The binder, an antibody Fv, covers a mixed surface on an Asp23/Gls24 family protein from Amycolatopsis: a glycine-rich loop bearing a phenylalanine, a hydrophobic stretch of strand, and several arginines.

Target sequence: MNLLEEARRIVAAVRELPEVADVHGGGFGQVATLGAGGRVSGVRVTEEDVTVGVTVRAPFSAGDVAAAVRAAAASPGRPVHVLIADVEVPAAAETGPENRKETVS

Starting design: VH: EVQLVQSGAEVKKPGESLKISCKGSGYRYTSLFIGWVRQMPGKGLEWMGLIFILELVTEYSPSFQGQVTISADKSITTAYLQWSSLKASDTAMYYCARSEKHKGEQHLSWGQGTLVTVSS VL: DIVMTQTPLSSPVTLGQPASISCRSSQSLVDDDGDTLLSWLQQRPGQPPRLLIYEASNRASGVPDRFSGSGAGTDFTLKISRVEAEDVGVYYCMQTLQAPLTFGGGTKVEIK

Computed backbone of the complex, before any changes:
Amino acid sequence: MNLLEEARRIVAAVRELPEVADVHGGGFGQVATLGAGGRVSGVRVTEEDVTVGVTVRAPFSAGDVAAAVRAAAASPGRPVHVLIADVEVPAAAETGPENRKETVS
Amino acid sequence: EVQLVQSGAEVKKPGESLKISCKGSGYRYTSLFIGWVRQMPGKGLEWMGLIFILELVTEYSPSFQGQVTISADKSITTAYLQWSSLKASDTAMYYCARSEKHKGEQHLSWGQGTLVTVSS
Amino acid sequence: DIVMTQTPLSSPVTLGQPASISCRSSQSLVDDDGDTLLSWLQQRPGQPPRLLIYEASNRASGVPDRFSGSGAGTDFTLKISRVEAEDVGVYYCMQTLQAPLTFGGGTKVEIK
């Protein structure tokens, strides 16, 4: 099995989750899978486990996010660890024409 | 804006223990990880490791694995770096740092540094 | 580990003249999404580092436009178009492509 291809599959699956804004490499590059054909940020697949770093959408439940990501990243014989590394605030809560400071200083 | 405030300078003897701290503040959403960087006198920067605050998961540089302990108290958004038995070679400036993306821009926040001096 | 090699070690510069700092990585810093995970830091005397450039060429907030970054793959350059007195300090390249996070050895910019 090519661990790099498994990592690419997991990134694609996790990015589809509504709770998840994106995968996240851990801030200093530690959540990643390396292989002869490249490097995948945000998912670390080893022979023993899978670690997934995520940026989540606010509001969120850490338990619900972990469950959703574990299901999406399921890998035979490998437990999945989920790290919540960042939070994206929804556009409606953070930005609207009247709520943004783009025209008022 | 996010600020990282570190504990004050320390003067210690070899063999003593030490725990220094880094407290994050300033944001509606808490910082979710804190990294540690060492700078020995007159030298460059060395990454030591980090901790994910919600999960309390640590990652160490291989060079520092087993040499220090990184921990956190998520209730006060504080990360710690600690030694069980200091050596003279632990004399250095220690910084905490956090990387985040805010409004499409990359930010890298640094604490002010904690000078640790270990001498007989 | 990705080795980051900076040159020169020291760059004495006349005020108002350009400075150029080189960084070479032992392997490509491009991830699967095509992003180049190379940053430049400035450390003024007695201060913590600060971010100048991220993703090879993007200036961080509040960084003057006299600072520019370029390069791809393994060869990167930081340029200061006109050095000012406040630019004195040590400059580091840093890669965040893979753990362990690694830095270049630093380039000291000083006024001659």
């Amino acid at each position: 099995m090519n661990l790099l291809e498994e990592a690419r599959r997991i990134v694609a699956a996790v990015r589809e989750l509504p709770e998840v804004a994106d995968v996240h490499g851990g801030g200093f590059g530690q959540v990643a899978t390396l292989g002869a054909g490249g490097r995948v940020s945000g998912v670390r697949v080893t022979e023993e486990d899978v670690t997934v770093g995520v940026t989540v959408r606010a509001p969120f439940s850490a338990g619900d996010v972990a469950a959703a990501v574990r299901a999406a990243a399921a890998s035979p014989g490998r437990p999945v660890h989920v790290l919540i590394a960042d939070v994206e605030v929804p556009a409606a809560a953070e930005t609207g024409p009247e709520n943004r400071k783009e025209t008022v200083s | 804006e996010v600020q990282l405030v570190q504990s004050g300078a320390e003067v210690k003897k070899p063999g003593e223990s030490l725990k220094i701290s880094c407290k994050g503040s300033g944001y509606r959403y808490t910082s979710l990880f804190i990294g540690w960087v060492r700078q020995m006198p007159g030298k460059g920067l060395e990454w030591m490791g980090l901790i994910f605050i919600l999960e309390l998961v640590t990652e160490y540089s291989p060079s520092f694995q087993g040499q220090v302990t990184i921990s956190a108290d998520k209730s006060i958004t504080t990360a710690y770096l600690q030694w069980s038995s200091l050596k003279a070679s632990d004399t250095a400036m220690y910084y905490c740092a956090r990387s985040e993306k805010h409004k499409g821009e990359q930010h890298l926040s640094w604490g002010q540094g904690t000078l640790v001096t270990v001498s007989s | 580990d990705i080795v980051m090699t900076q040159t020169p070690l020291s760059s004495p510069v006349t005020l108002g003249q350009p400075a150029s700092i080189s960084c070479r990585s032992s392997q490509s810093l491009v991830d699967d999404d095509g992003d180049t995970l190379l940053s430049w830091l400035q450390q003024r005397p007695g201060q913590p580092p600060r971010l100048l450039i991220y993703e090879a060429s993007n200036r961080a907030s509040g960084v003057p436009d006299r600072f520019s970054g370029s390069g791809a793959g393994t060869d990167f350059t930081l340029k200061i178009s006109r050095v000012e007195a406040e630019d004195v300090g040590v400059y580091y390249c840093m890669q965040t492509l893979q753990a362990p996070l690694t830095f270049g050895g630093g380039t000291k910019v000083e006024i001659k």

All structures and outcomes here are computed, and none has been confirmed by experiment. Binder residues are marked HC (heavy chain) or LC (light chain), and unmarked residues belong to the target. Numbering runs sequentially along each chain, with no antibody scheme. Each round mutates the best design so far and is compared with it.

Round 1. Is it true that HC E55I/V57Y would leave predicted binding unaffected?

Result: No, predicted binding drops sharply. In the starting design, both CDR-H2 residues rest against Leu83 on the hydrophobic strand, and HC Glu55 hydrogen-bonds to the Ile84 backbone. Isoleucine has no polar side chain for that bond, and tyrosine may crowd the strand, but the variant cannot be placed reliably, so the cause is uncertain.

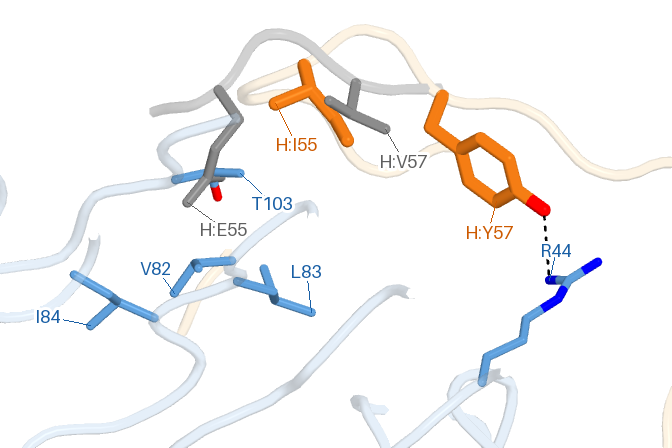
HC E55I/V57Y near Leu83 and Ile84, with old side chains in gray, new ones in orange and target residues in blue. The close-ups each come from a single predicted structure, whose polar contacts are dashed; the discussion ignores those that don't recur across predictions.

Round 2. True or false: HC F52G/E55Y would boost the binder's predicted affinity.

Result: False; predicted affinity falls steeply. HC Phe52 in CDR-H2 spans loop and strand, touching Gly26, Leu83 and Ala85. Glycine removes that ring, while tyrosine adds bulk at HC position 55. No dependable bound structure emerges, and neither mutation can be blamed alone.

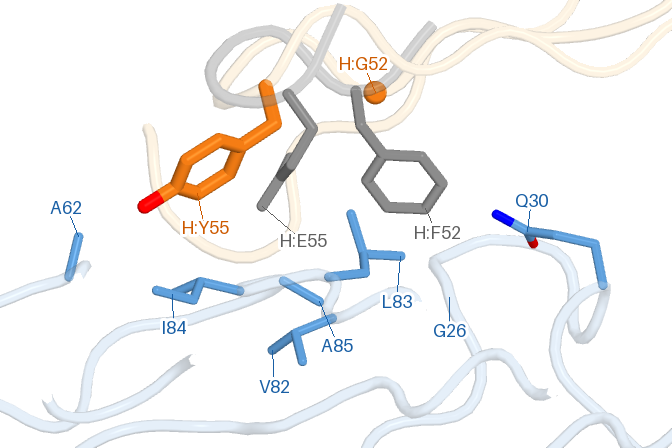
HC F52G/E55Y with Gly26, Leu83, Ile84 and Ala85.

Round 3. Does HC E55I alone make the modelled association less stable?

Result: Yes, the modelled association is less stable. Isoleucine gives up Leu83 and the Ile84 backbone bond and meets His81 instead. The binder shifts, and HC Phe52 loses Gly26 and Ala85. Even a hydrophobic strand has a polar backbone, which glutamate probably suits better.

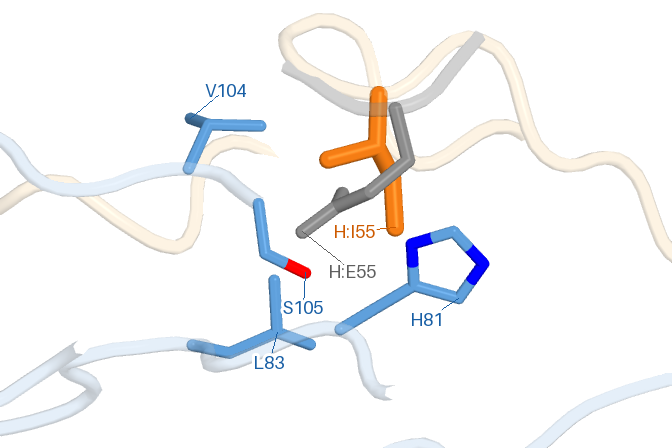
HC E55I near His81 and Leu83, with the old binder laid onto the new pose.

Round 4. Hypothetically, would LC D32N make predicted binding worse or better?

Result: Neither, and the starting design stays. LC Asp32 in CDR-L1 forms a salt bridge with Arg8 on a helix and lies against Arg39 and Val40. Neutral asparagine loses the bridge but keeps both neighbours and a bond to the Arg39 backbone. A new salt bridge between HC Lys103 and Glu94 may compensate.

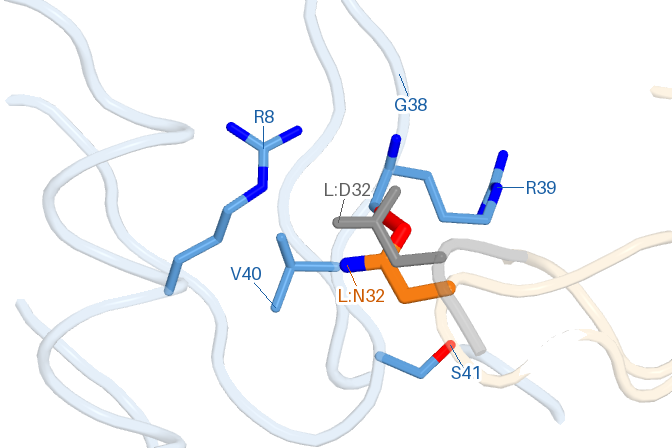
LC D32N with Arg8, Arg39 and Val40.

Round 5. Is it true that HC E55Y/LC D32W would leave computed binding unchanged?

Result: No, computed binding drops. Tyrosine keeps the Leu83 contact and Ile84 bond, while tryptophan trades the Arg8 salt bridge for simple packing. The binder moves, and HC Leu32 loses Ala85 and Asp86, although other contacts form. The added bulk may fit poorly at either site.

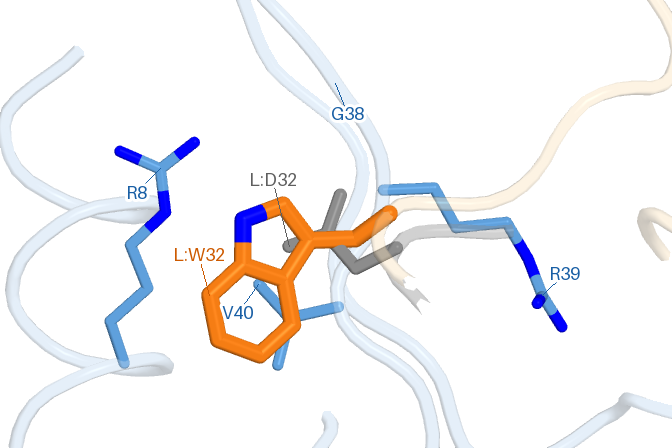
LC D32W with Arg8, Arg39 and Val40.

Round 6. True or false: HC H107S/LC L101T would raise the expected affinity.

Result: True, expected affinity goes up, and both mutations are carried forward. LC Leu101 in CDR-L3 touches Phe28 in the glycine-rich loop, whereas the smaller, polar threonine hydrogen-bonds to that residue's backbone. HC position 107 in CDR-H3 makes no lasting contact before or after. The new bond is a plausible cause, but neither mutation is tested alone.

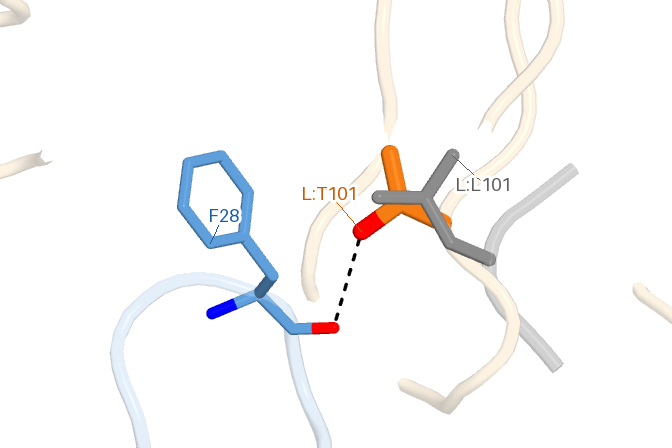
LC L101T beside Phe28.

Round 7. Does HC L32I/LC T96Q destabilize the predicted complex?

Result: Yes, the predicted complex is far less stable. HC Leu32 in CDR-H1 covers Ile84, Ala85 and Asp86, but isoleucine, which branches closer to the backbone, holds none of them. In CDR-L3, glutamine exchanges threonine's Phe28 contact for a bond to the Gly27 backbone. HC Phe33 and HC Arg98 also lose Ala85. Either mutation could be responsible.

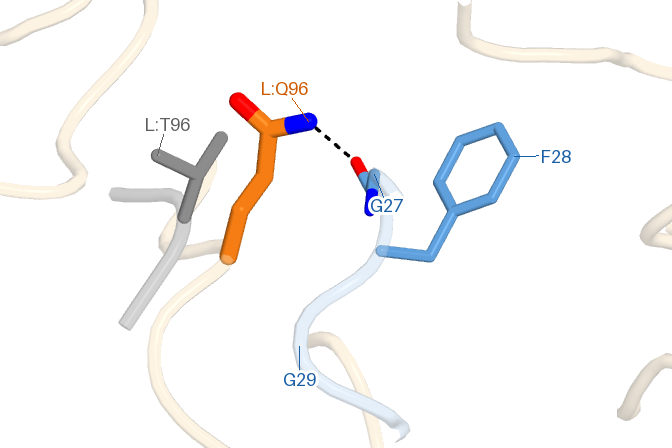
LC T96Q with Gly27, Phe28 and Gly29.

Round 8. Would HC E55M/LC D32N make modelled binding worse or better?

Result: Worse. Methionine touches Ile84 without bonding to its backbone. Asparagine loses the Arg8 salt bridge and bonds to the backbone of Ser41 instead of Arg39. Since LC D32N makes little difference on the starting design, suspicion falls on methionine.

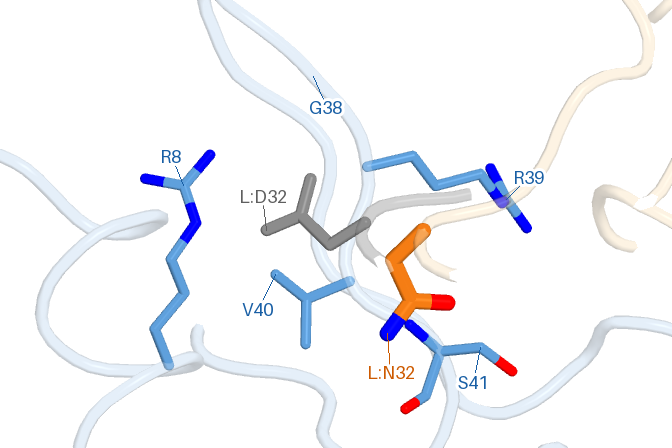
LC D32N with Arg8, Arg39 and Ser41.

Round 9. Is it true that HC R28T/S99A would have no effect on predicted binding?

Result: No, predicted binding weakens. HC Arg28 in CDR-H1 has no persistent target partner, and threonine only grazes Val104. In CDR-H3, alanine keeps serine's Phe28 contact and adds Gly27. The binder shifts, with HC Thr30 replacing HC Leu32 against Ile84 and Ala85. These contacts do not reveal which mutation is costly.

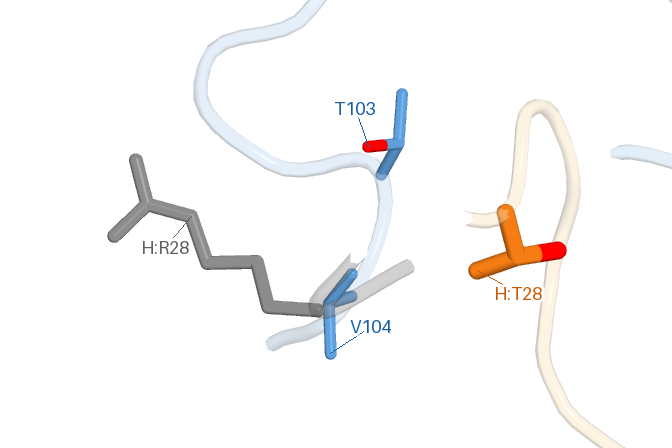
HC R28T near Thr103 and Val104, with the old binder laid onto the new pose.

Round 10. True or false: HC E55M alone would boost computed affinity.

Result: False; computed affinity goes down. Methionine merely brushes Val82, Leu83 and Ile84, and the backbone bond is gone. It has roughly glutamate's reach, so length without a polar tip appears insufficient here.

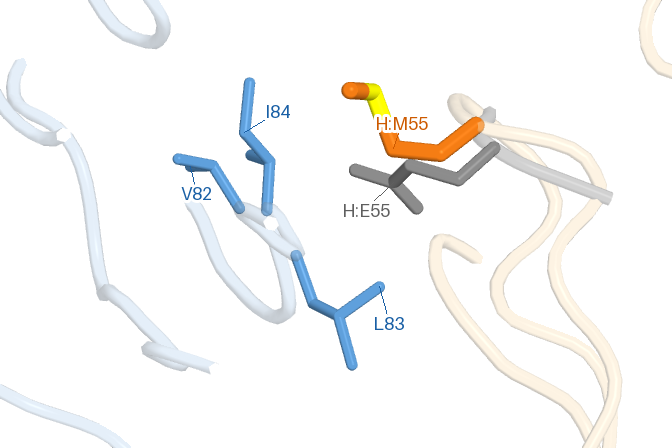
HC E55M with Val82, Leu83 and Ile84.

Round 11. Does HC R28T alone make the modelled association less stable?

Result: Yes, it is modelled as far less stable. Threonine skims the target's tail from Lys101 to Val104. As the binder shifts, HC Tyr29 loses Phe60 and Val87, and HC Thr30 takes over Ile84 from HC Leu32. Arginine may support the loop's shape or offer long-range attraction, but its contacts give no explanation. The smaller loss in round 9 suggests that HC S99A cushions this mutation.

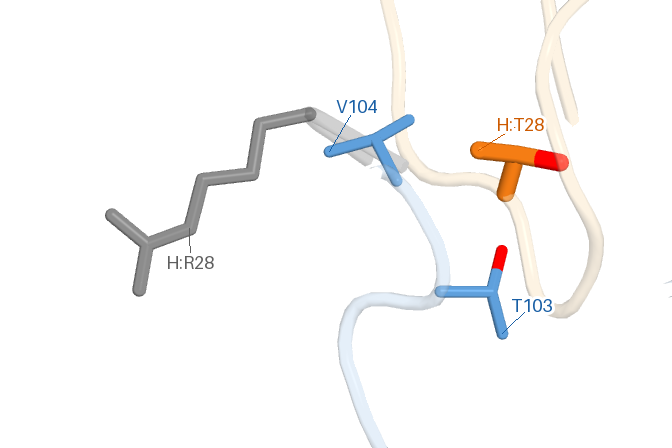
HC R28T beside Thr103 and Val104, with the old binder overlaid on the new pose.

Round 12. Hypothetically, would LC D33Q worsen or improve predicted binding?

Result: Neither, so aspartate stays. This CDR-L1 residue loses its salt bridge with Arg15, and glutamine only lightly meets Arg15 and Asp22, so the bridge seems dispensable. HC Thr30 again replaces HC Leu32 in a shifted pose, which suggests that this exchange alone does not explain the losses with HC R28T.

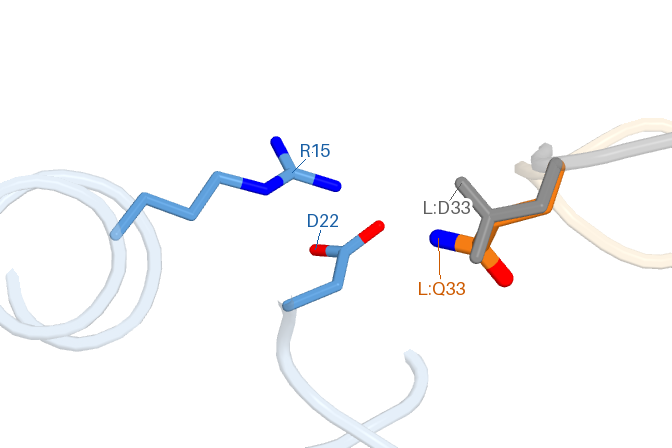
LC D33Q near Arg15 and Asp22, with the old binder laid onto the new pose.

Round 13. Is it true that HC E55F would leave expected binding unaffected?

Result: No, expected binding falls greatly. Phenylalanine lies against Ala62 and Ile84, but its ring cannot replace glutamate's hydrogen bond. The binder moves, and HC Leu32 loses Ile84 and Ala85. Hydrophobic bulk seems a poor substitute for a polar contact at this strand.

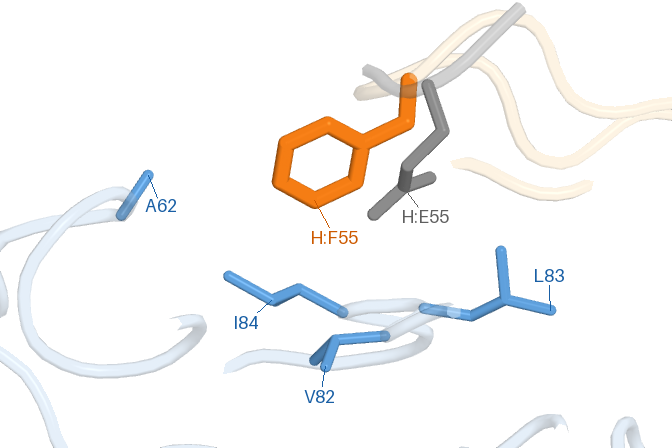
HC E55F with Ala62, Leu83 and Ile84.

Round 14. True or false: LC L97F would increase predicted affinity.

Result: True, predicted affinity rises, and the mutation joins the best design so far. Like leucine, phenylalanine at this CDR-L3 position lies against Arg39 and bonds to it through the binder's backbone, but it also reaches Leu34. LC Asp31 gains a salt bridge with Arg39 as well. A broad, flat ring probably suits both the leucine and the planar end of the arginine.

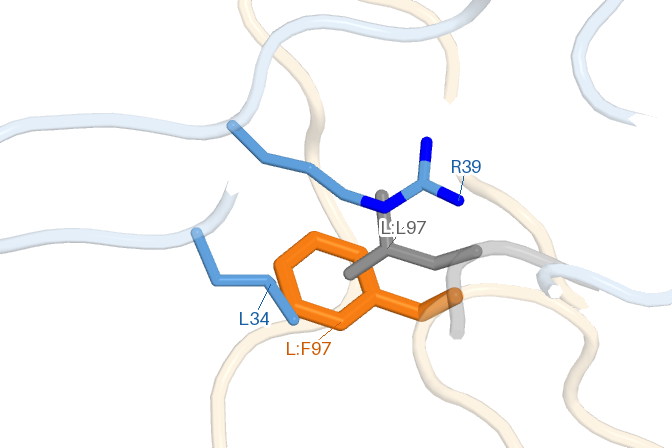
LC L97F with Leu34 and Arg39.

Round 15. Does HC L50Y/LC D31S make the computed complex less stable?

Result: Yes, computed stability is much lower. HC Leu50 in CDR-H2 touches Phe28 and Gln30, while the larger tyrosine retains only Gln30. In CDR-L1, serine still meets Arg39 but lacks the charge for a salt bridge. Both losses could matter, and their shares cannot be separated.

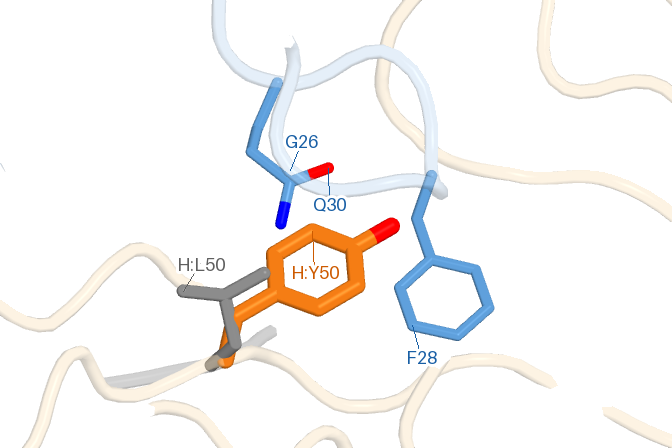
HC L50Y with Gly26, Phe28 and Gln30.

Round 16. Would HC E55A/S99A make predicted binding worse or better?

Result: Worse. Alanine at HC position 55 loses the hold on Leu83 and Ile84, presumably because it is short and nonpolar. HC Ala99 again touches Gly27 and Phe28, and the binder shifts. The other HC Glu55 variants point to that position as the likelier cause, though this pair does not isolate it.

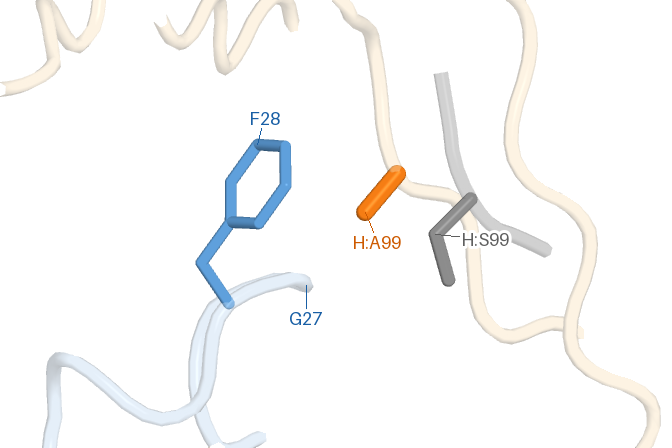
HC S99A with Gly27 and Phe28.

Round 17. Is it true that LC F97W would leave modelled binding unaffected?

Result: Yes, essentially, and phenylalanine stays. Tryptophan preserves the Leu34 and Arg39 contacts and the backbone bond. HC His102 gains a hydrogen bond to Glu94 without evident benefit. The smaller ring appears to cover this patch adequately.

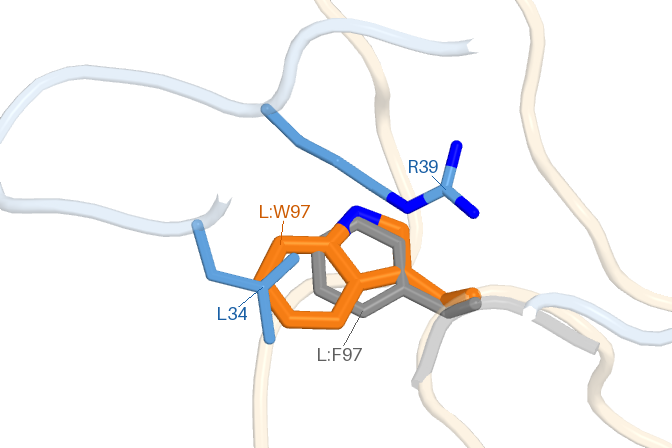
LC F97W with Leu34 and Arg39.

The best design overall comes from round 14 and carries HC H107S and LC L97F/L101T. It is predicted to bind far better than the start, and its interface is modelled with confidence.

Final design: VH: EVQLVQSGAEVKKPGESLKISCKGSGYRYTSLFIGWVRQMPGKGLEWMGLIFILELVTEYSPSFQGQVTISADKSITTAYLQWSSLKASDTAMYYCARSEKHKGEQSLSWGQGTLVTVSS VL: DIVMTQTPLSSPVTLGQPASISCRSSQSLVDDDGDTLLSWLQQRPGQPPRLLIYEASNRASGVPDRFSGSGAGTDFTLKISRVEAEDVGVYYCMQTFQAPTTFGGGTKVEIK

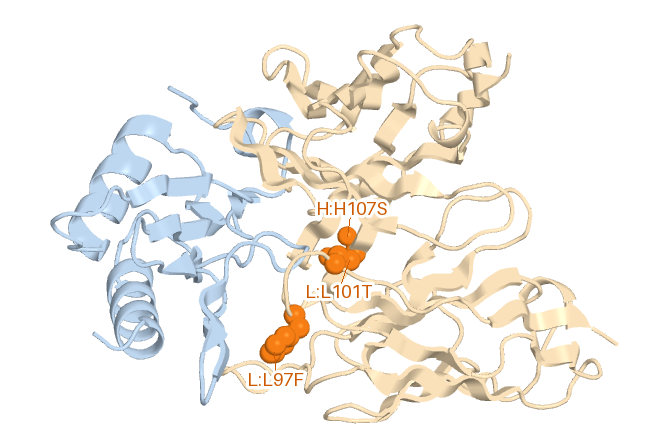
The final complex, with the target in pale blue, the binder in pale orange and side chains that differ from the start as orange spheres.

The predictions favor a binder that surrounds Phe28 with hydrophobic side chains, including HC Phe33, HC Trp47 and HC Leu50. A small polar residue at LC position 101 can bond to that loop's backbone, although its benefit is seen only together with HC H107S. Over Leu34 and Arg39, they favor an aromatic ring at LC position 97, with LC Asp31 pairing with the arginine. The charges on LC Asp32 and LC Asp33 each appear replaceable by a neutral amide.

Along Leu83 to Ala85, the predictions favor hydrophobic packing from HC Leu32 and HC Phe52, with HC Glu55 bonding to the backbone. They argue against nonpolar replacements for that glutamate, and against threonine in place of HC Arg28, despite the arginine's lack of steady contact. Bulkier residues at HC positions 50 and 57 or LC positions 32 and 96 also look risky, though that evidence comes only from paired mutations.